The binder covered a stretch of β-sheet and the neighbouring loops on a lipocalin-like domain-containing protein from Flaviaesturariibacter. This surface offered exposed aromatic rings, with several acidic side chains to one side. All structures and binding effects described here were computed rather than measured, and they may be mistaken.

Target sequence: MRHSFLYRTTLLALLMGLGFSCKKSDATEGPVNVGGYLESGNWRVSSFRDSGQDETAHFSGYTFTFAANGAVVATNTVTTATGYWGSGIDDGVSKVHLFFQTPPDFQDLNDDWDVRNASVTRIELADSSGGGSGVDVLVLERD

Starting sequence of the 67-residue binder: QRARARINFKGLKPGGSAMAAAMKQLMEAANAGGELDFDEKEAEAKLSPKNFRLFKKIFKFKVQQQQ

Folding the sequences together gives this model.
């Protein structure tokens, strides 16, 4: 007479482990070149912090399109900005560079950015080389 | 043997327009698959220090993409 006294031990330990999953592994598979992500859609600036200030509103309404030939176009209902971009891995760091000549507000994006986080929908860029007053952050989100 | 594709800074007006012109040449040459090259002294003479550093980094990445 062996009855349904079953150890349903399947659920017990798993829930505890998931709560402490560390997200500090920055080298899980090595750096990812994000060029393919940028090329595959349209993007907007969801956050831009420059020299300790939130300058996101300067880019409100702009849609960015990153072409494989290295051109980037940002447009709203009024203005179109054109520039150049590229991506690659430099000394184990995923990088994105941007260059706009006009309009003047877009010159603030000109940099060789480090990729801090990347997915098919969100790319977070950072630059801490600007003299030590803080980290500049540029976040692009896919439309 | 790929053809040389030198980014030419001679005759460019120094400043931001030189950077835009150099970037255009670099992108066209890279897309055509040419062997990329430029004269560092000429580039430094036409570009601001910040733009010169940025151009060299972009150039490096374009060369890496061809390997």
């Amino acid at each position: 007479m062996r009855h349904s006294f079953l150890y349903r031990t399947t659920l017990l330990a798993l829930l505890m482990g998931l709560g402490f999953s560390c997200k500090k592994s920055d080298a899980t598979e090595g750096p990812v070149n994000v060029g393919g992500y940028l090329e595959s859609g349209n993007w907007r600036v969801s956050s831009f912090r420059d020299s300790g200030q939130d300058e996101t509103a300067h880019f409100s309404g702009y849609t960015f399109t990153f072409a494989a030939n290295g051109a980037v176009v940002a447009t709203n209902t009024v203005t179109t900005a054109t520039g150049y971009w590229g991506s690659g891995i430099d000394d184990g760091v995923s990088k994105v560079h941007l260059f706009f000549q006009t309009p003047p507000d877009f010159q603030d994006l000109n940099d060789d950015w480090d990729v801090r986080n990347a997915s098919v929908t969100r790319i977070e860029l950072a630059d801490s080389s600007g003299g030590g007053s803080g980290v500049d952050v540029l976040v692009l989100e896919r439309d | 043997q790929r053809a040389r594709a030198r980014i030419n800074f001679k005759g460019l007006k120094p400043g931001g327009s030189a950077m835009a012109a150099a970037m255009k040449q670099l992108m066209e040459a890279a897309n055509a698959g040419g062997e990329l090259d430029f004269d560092e002294k000429e580039a430094e003479a036409k570009l601001s220090p910040k733009n010169f550093r940025l151009f060299k980094k972009i150039f490096k990445f374009k060369v890496q993409q061809q390997q």

Binder helix 1 laid M19, M23, K24 and M27 over the target's aromatic pair, Y84 and F99. Helix 3 set L54, K57, I58 and F61 against the region around target H97, D90, D111 and D112. Each mutant carried one substitution and was compared with the parent, the best design up to that point.

With I to T at position 58, predicted binding came out about equal to the parent's. Isoleucine had rested against target H97, and the smaller threonine hydrogen-bonded to it instead. Although binder M27 and L54 also picked up contacts, the exchange brought no clear advantage, and I58 stayed.

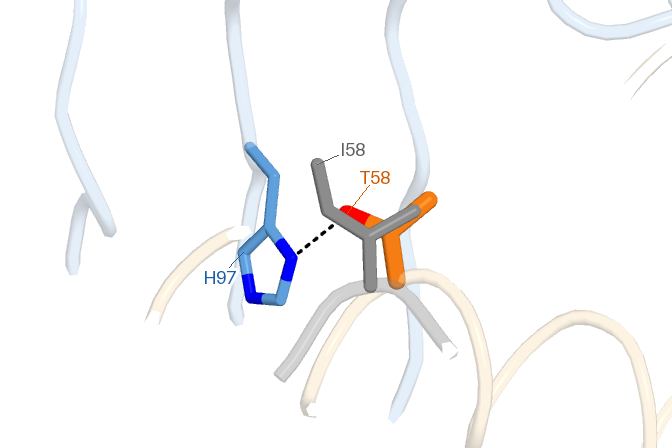
I to T at position 58 beside target H97, with the old side chain in gray, the new one in orange and target residues in blue. Here and below, any dashes link polar atoms that lie close in one sampled model; the description keeps to bonds found in a majority of the models.

The mutant with L to I at position 54 was expected to bind as well as the parent. The branched side chain moved from target D111 and D112 to N110 and D111. Binder K57 gained a salt bridge to target D90, while binder N31 lost its hydrogen bond to the backbone of target N69. The gains and losses may have cancelled, and leucine was retained.

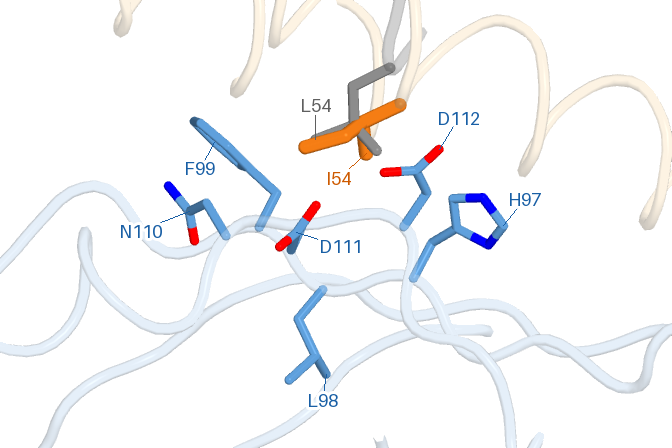
L to I at position 54, with target H97, F99, N110, D111 and D112.

Introduced into the parent, Q to W at position 64 did not alter modelled binding. This glutamine in helix 3 had no steady partner, and tryptophan only grazed target I89, which binder F61 now also reached. The large ring probably buried too little surface to matter and was not adopted.

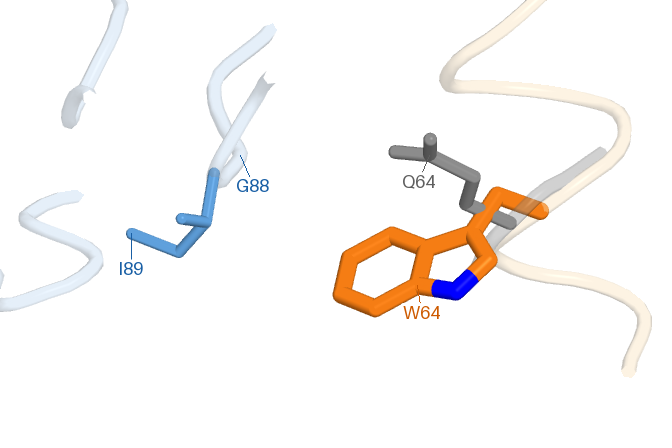
Q to W at position 64, near target G88 and I89.

The mutant with L to K at position 54 was predicted to underperform the parent by a wide margin. Leucine had lain against target D111 and D112, so a positive charge might have seemed complementary, yet the complex could no longer be placed with confidence. The site probably needed a compact nonpolar group, since partly burying lysine carries a cost in lost hydration. The parent was kept.

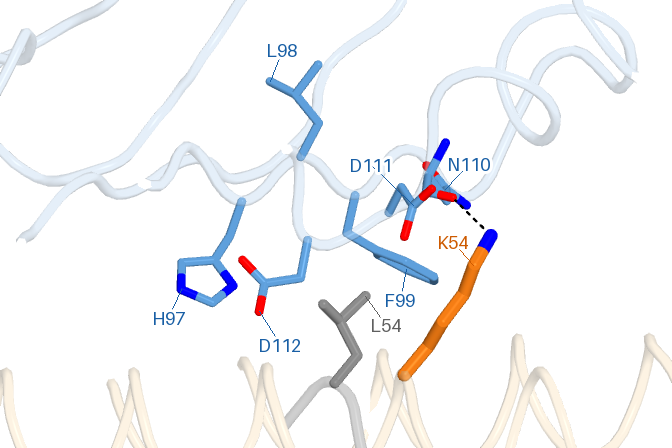
L to K at position 54, with target H97, F99, N110, D111 and D112.

With G to D at position 34, the binder was predicted to rank above the parent. Neither residue made steady contact with the target from this loop, so the contacts did not explain the gain. An effect on the binder's own conformation was one possibility. This mutant became the parent.

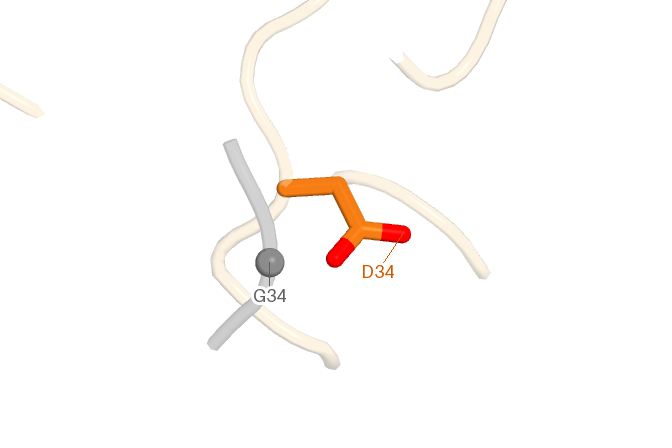
G to D at position 34, with no target residue close enough to be drawn.

Following F to M at position 61, the complex showed greatly improved binding in the prediction. In the parent, the phenyl ring had leaned on target D90 and K95. Methionine kept K95, left D90 and settled against S87 and G88. Glycine leaves the face of a strand exposed, and a flexible side chain may have fitted that shallow surface better than a rigid ring. M61 was carried forward.

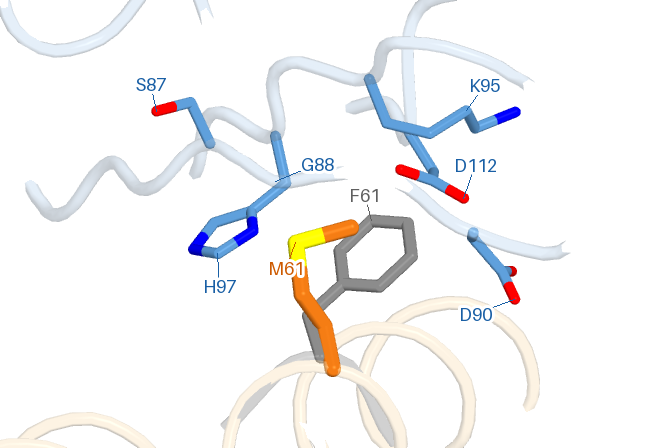
F to M at position 61, with target S87, G88, D90, K95 and H97.

With L to M at position 54, computed binding came out weaker than the parent's. Leucine had touched target N110, D111 and D112, whereas methionine kept only D111 and reached toward F99. Binder M23 lost its contact with F99, and K57 drew away from D112. Taken with the isoleucine and lysine mutants, this suggested a preference for a short, branched hydrophobic side chain. L54 remained.

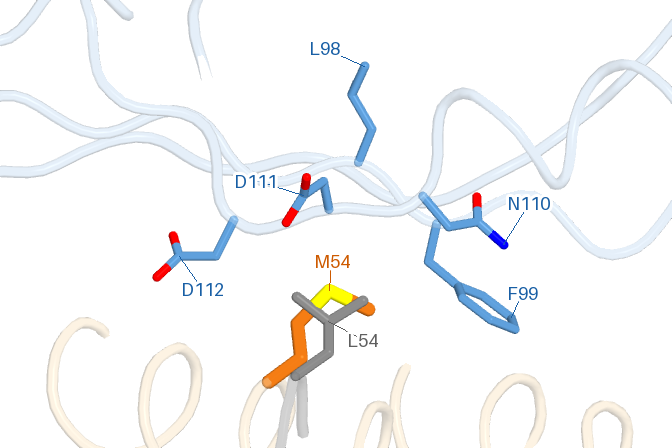
L to M at position 54, with target F99, N110, D111 and D112.

The mutant with I to T at position 58, now made alongside D34 and M61, was expected to bind more tightly than the parent. Threonine again replaced a nonpolar contact with a hydrogen bond to target H97. This time binder R53 also formed a salt bridge to target D112, and K24 and M27 gained contacts with target Y84 and G70, respectively, although M61 left G88 and K95. The earlier substitutions, perhaps M61 one helical turn away, seemed to let the helix profit from the same hydrogen bond. This mutant became the parent.

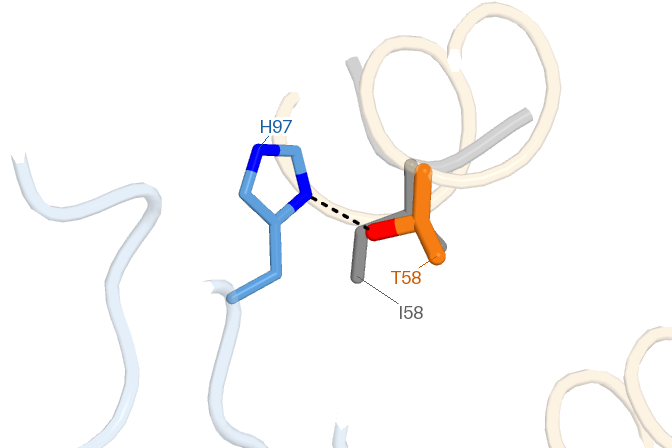
I to T at position 58 in the binder carrying D34 and M61, beside target H97.

Placed in this parent, K to W at position 57 severely impaired predicted binding. Lysine had both lain against target D112 and formed a salt bridge with it. Tryptophan spread across D90, K95 and D112 but could not pair with a charge, and binder T58 lost its hydrogen bond to H97. The wider contact apparently did not repay these polar losses, and the substitution was rejected.

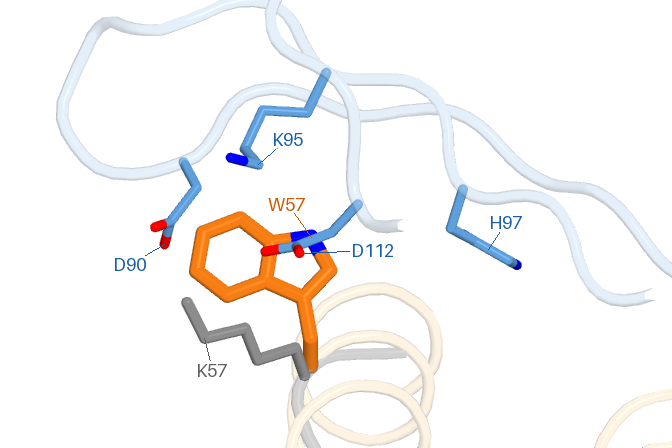
K to W at position 57, with target D90, K95, H97 and D112.

The mutant with K to E at position 57 was calculated to underperform the parent. The salt bridge to target D112 disappeared, and the new carboxylate sat close to the like charge of D90. Both replacements thus pointed to a need for positive charge here, although the larger predicted penalty for tryptophan suggested that bulk mattered too. K57 stayed.

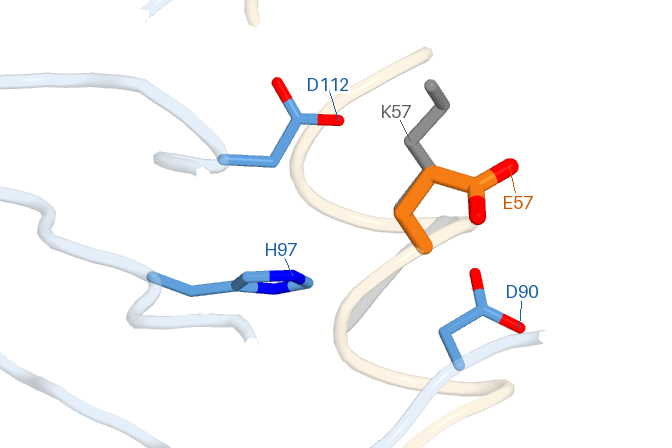
K to E at position 57, with target D90, H97 and D112.

With M to L at position 23, the binder was predicted to rank alongside the parent. Leucine covered the same target rings as methionine, Y84 and F99. Either nonpolar side chain seemed adequate for this aromatic patch, and the parent was unchanged.

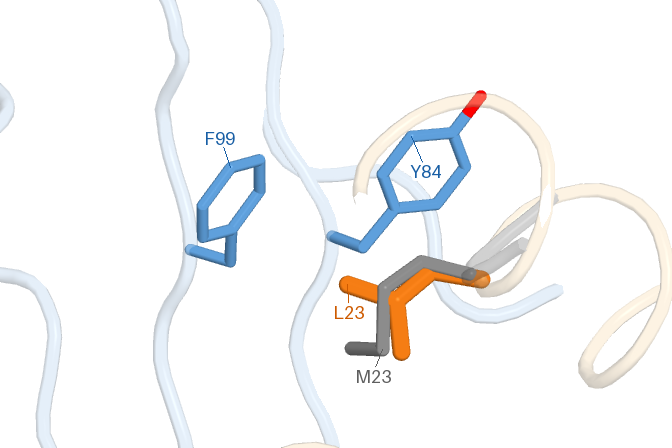
M to L at position 23, against target Y84 and F99.

Following A to N at position 20, the modelled complex showed essentially unchanged binding. Alanine had touched only target Q101, and asparagine extended to F99 as well. The added contact was probably too peripheral to count, and it was not kept.

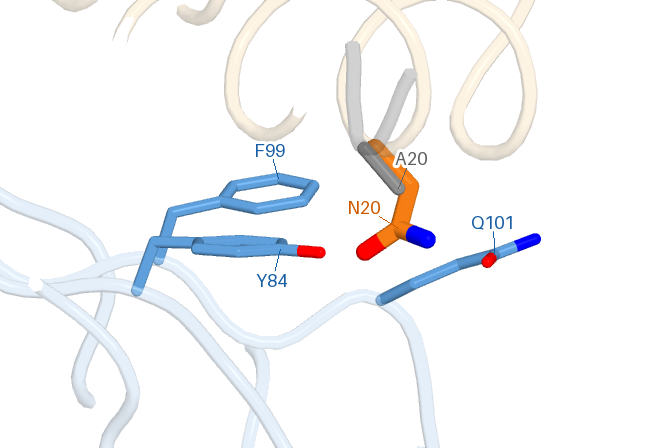
A to N at position 20, with target Y84, F99 and Q101.

With A to M at position 20, predicted binding came out level with the parent's. Methionine reached beyond target Q101 to Y84 and F99, but binder M23 lost its contact with F99. One methionine may simply have stood in for the other, and alanine remained.

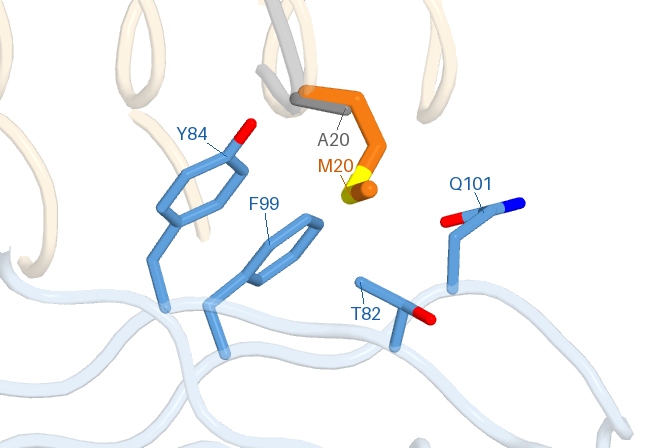
A to M at position 20, with target T82, Y84, F99 and Q101.

The mutant with A to F at position 20 was expected to bind about as tightly as the parent. The ring met target Y84, F99 and Q101 without costing contacts elsewhere, yet it earned no place in the design. Small, polar and large nonpolar residues had all fared alike, which suggested an open site at the rim of the interface.

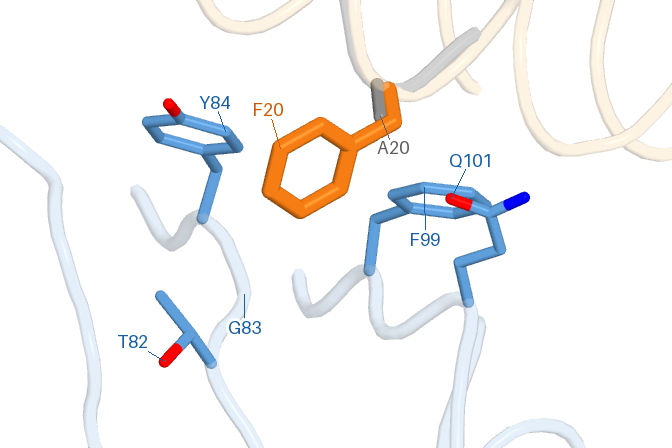
A to F at position 20, with target T82, G83, Y84, F99 and Q101.

Swapped into the parent, K to E at position 24 left computed binding much as it was. Both residues rested on target Y84, probably through their methylene groups, which would explain why reversing the charge made little difference. Lysine was retained.

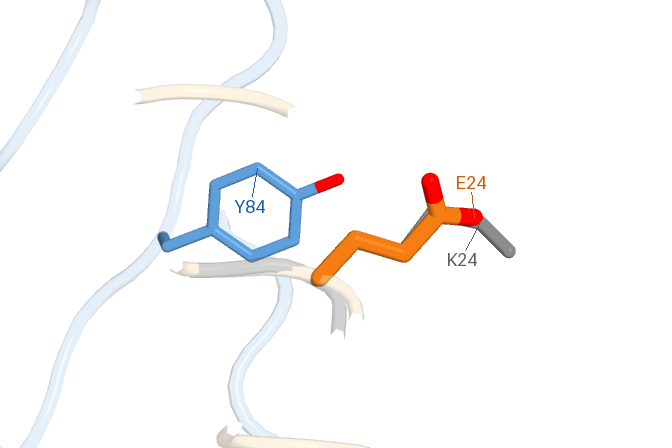
K to E at position 24, against target Y84.

The mutant with R to A at position 53 was predicted to perform like the parent. Alanine gave up the salt bridge to target D112 and found no other partner. Because binder K57 also paired with D112, the arginine may have been redundant. With nothing gained, R53 stayed.

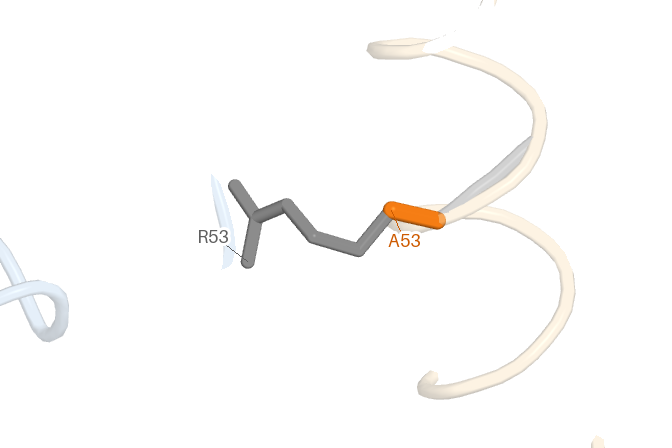
R to A at position 53, with the old binder laid onto the new pose and no target residue close enough to be drawn.

With Q to P at position 65, the binder was predicted to rank below the parent. Glutamine had hydrogen-bonded to the backbone of target S87, whereas proline made no steady contact. Distant interactions also went, including binder M27 with target Y84 and binder K50 with the backbone of target N110, although K60 gained a salt bridge to target D91. Proline lacks an amide hydrogen and may have disturbed the end of helix 3, so the lost S87 bond need not have been the sole cause. Q65 was kept.

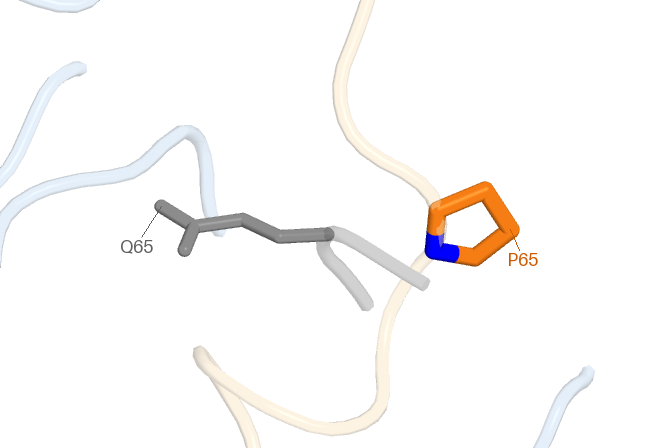
Q to P at position 65, with the old binder laid onto the new pose and no target residue close enough to be drawn.

Following K to R at position 60, the complex showed no real change in predicted binding. Arginine preserved the salt bridge that lysine had made with target D90. The two cations appeared interchangeable, and the parent stood.

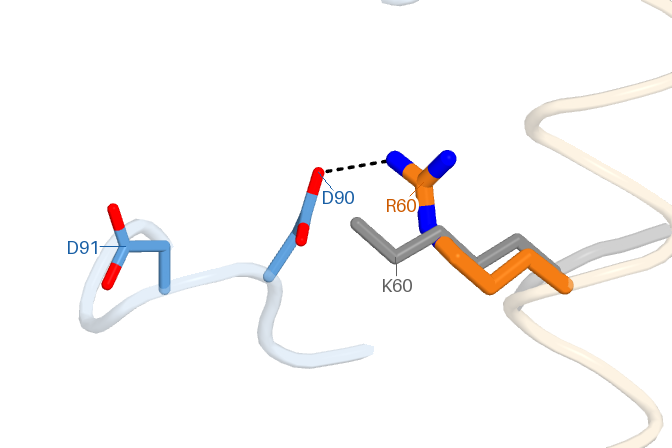
K to R at position 60, near target D90 and D91.

With S to E at position 17, modelled binding came out about the same as the parent's. Both side chains only brushed target Q101 from helix 1, so the added charge probably stayed in solvent. Serine was retained.

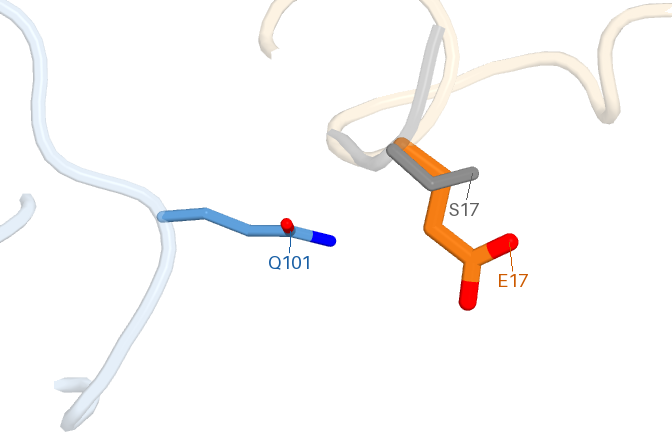
S to E at position 17, near target Q101.

The best design overall therefore carried G to D at position 34, I to T at position 58 and F to M at position 61. It was predicted to bind far better than the starting design, with a confidently modelled interface.

Final binder sequence: QRARARINFKGLKPGGSAMAAAMKQLMEAANAGDELDFDEKEAEAKLSPKNFRLFKKTFKMKVQQQQ

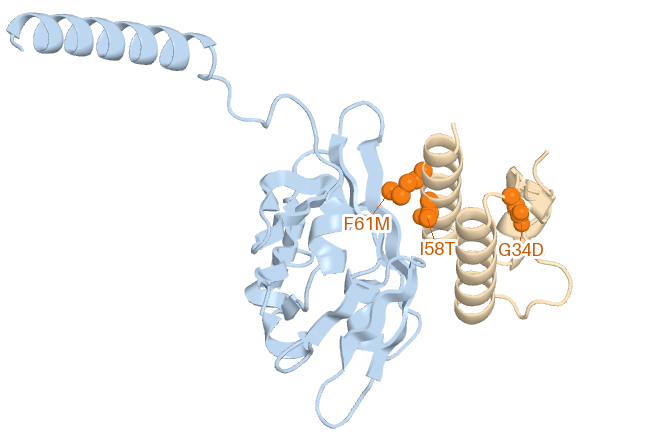
The final complex, with the target in pale blue, the binder in pale orange and the side chains that differ from the start as orange spheres.

Taken together, the predictions favored a binder whose helix 3 closely matched the surface around target H97 and D112. That meant leucine or isoleucine at position 54, lysine at 57 to pair with D112, and methionine rather than phenylalanine at 61, where it finally lay against G86, S87 and H97. Threonine at 58, hydrogen-bonded to H97, was favored once D34 and M61 were present. Glutamine at 65 reached the S87 backbone, either lysine or arginine at 60 paired with D90, and aspartate at 34 was preferred without touching the target.

On helix 1, methionine or leucine at 23 covered target Y84 and F99, flanked by M19 and M27 and with N31 bonded to the N69 backbone, though those positions were never varied. Binder positions 17, 20, 24, 53 and 64 tolerated the substitutions tried, but added bulk or charge among them brought no predicted gain. The predictions weighed most heavily against lysine at 54 and tryptophan at 57, and also disfavored methionine at 54, glutamate at 57 and proline at 65.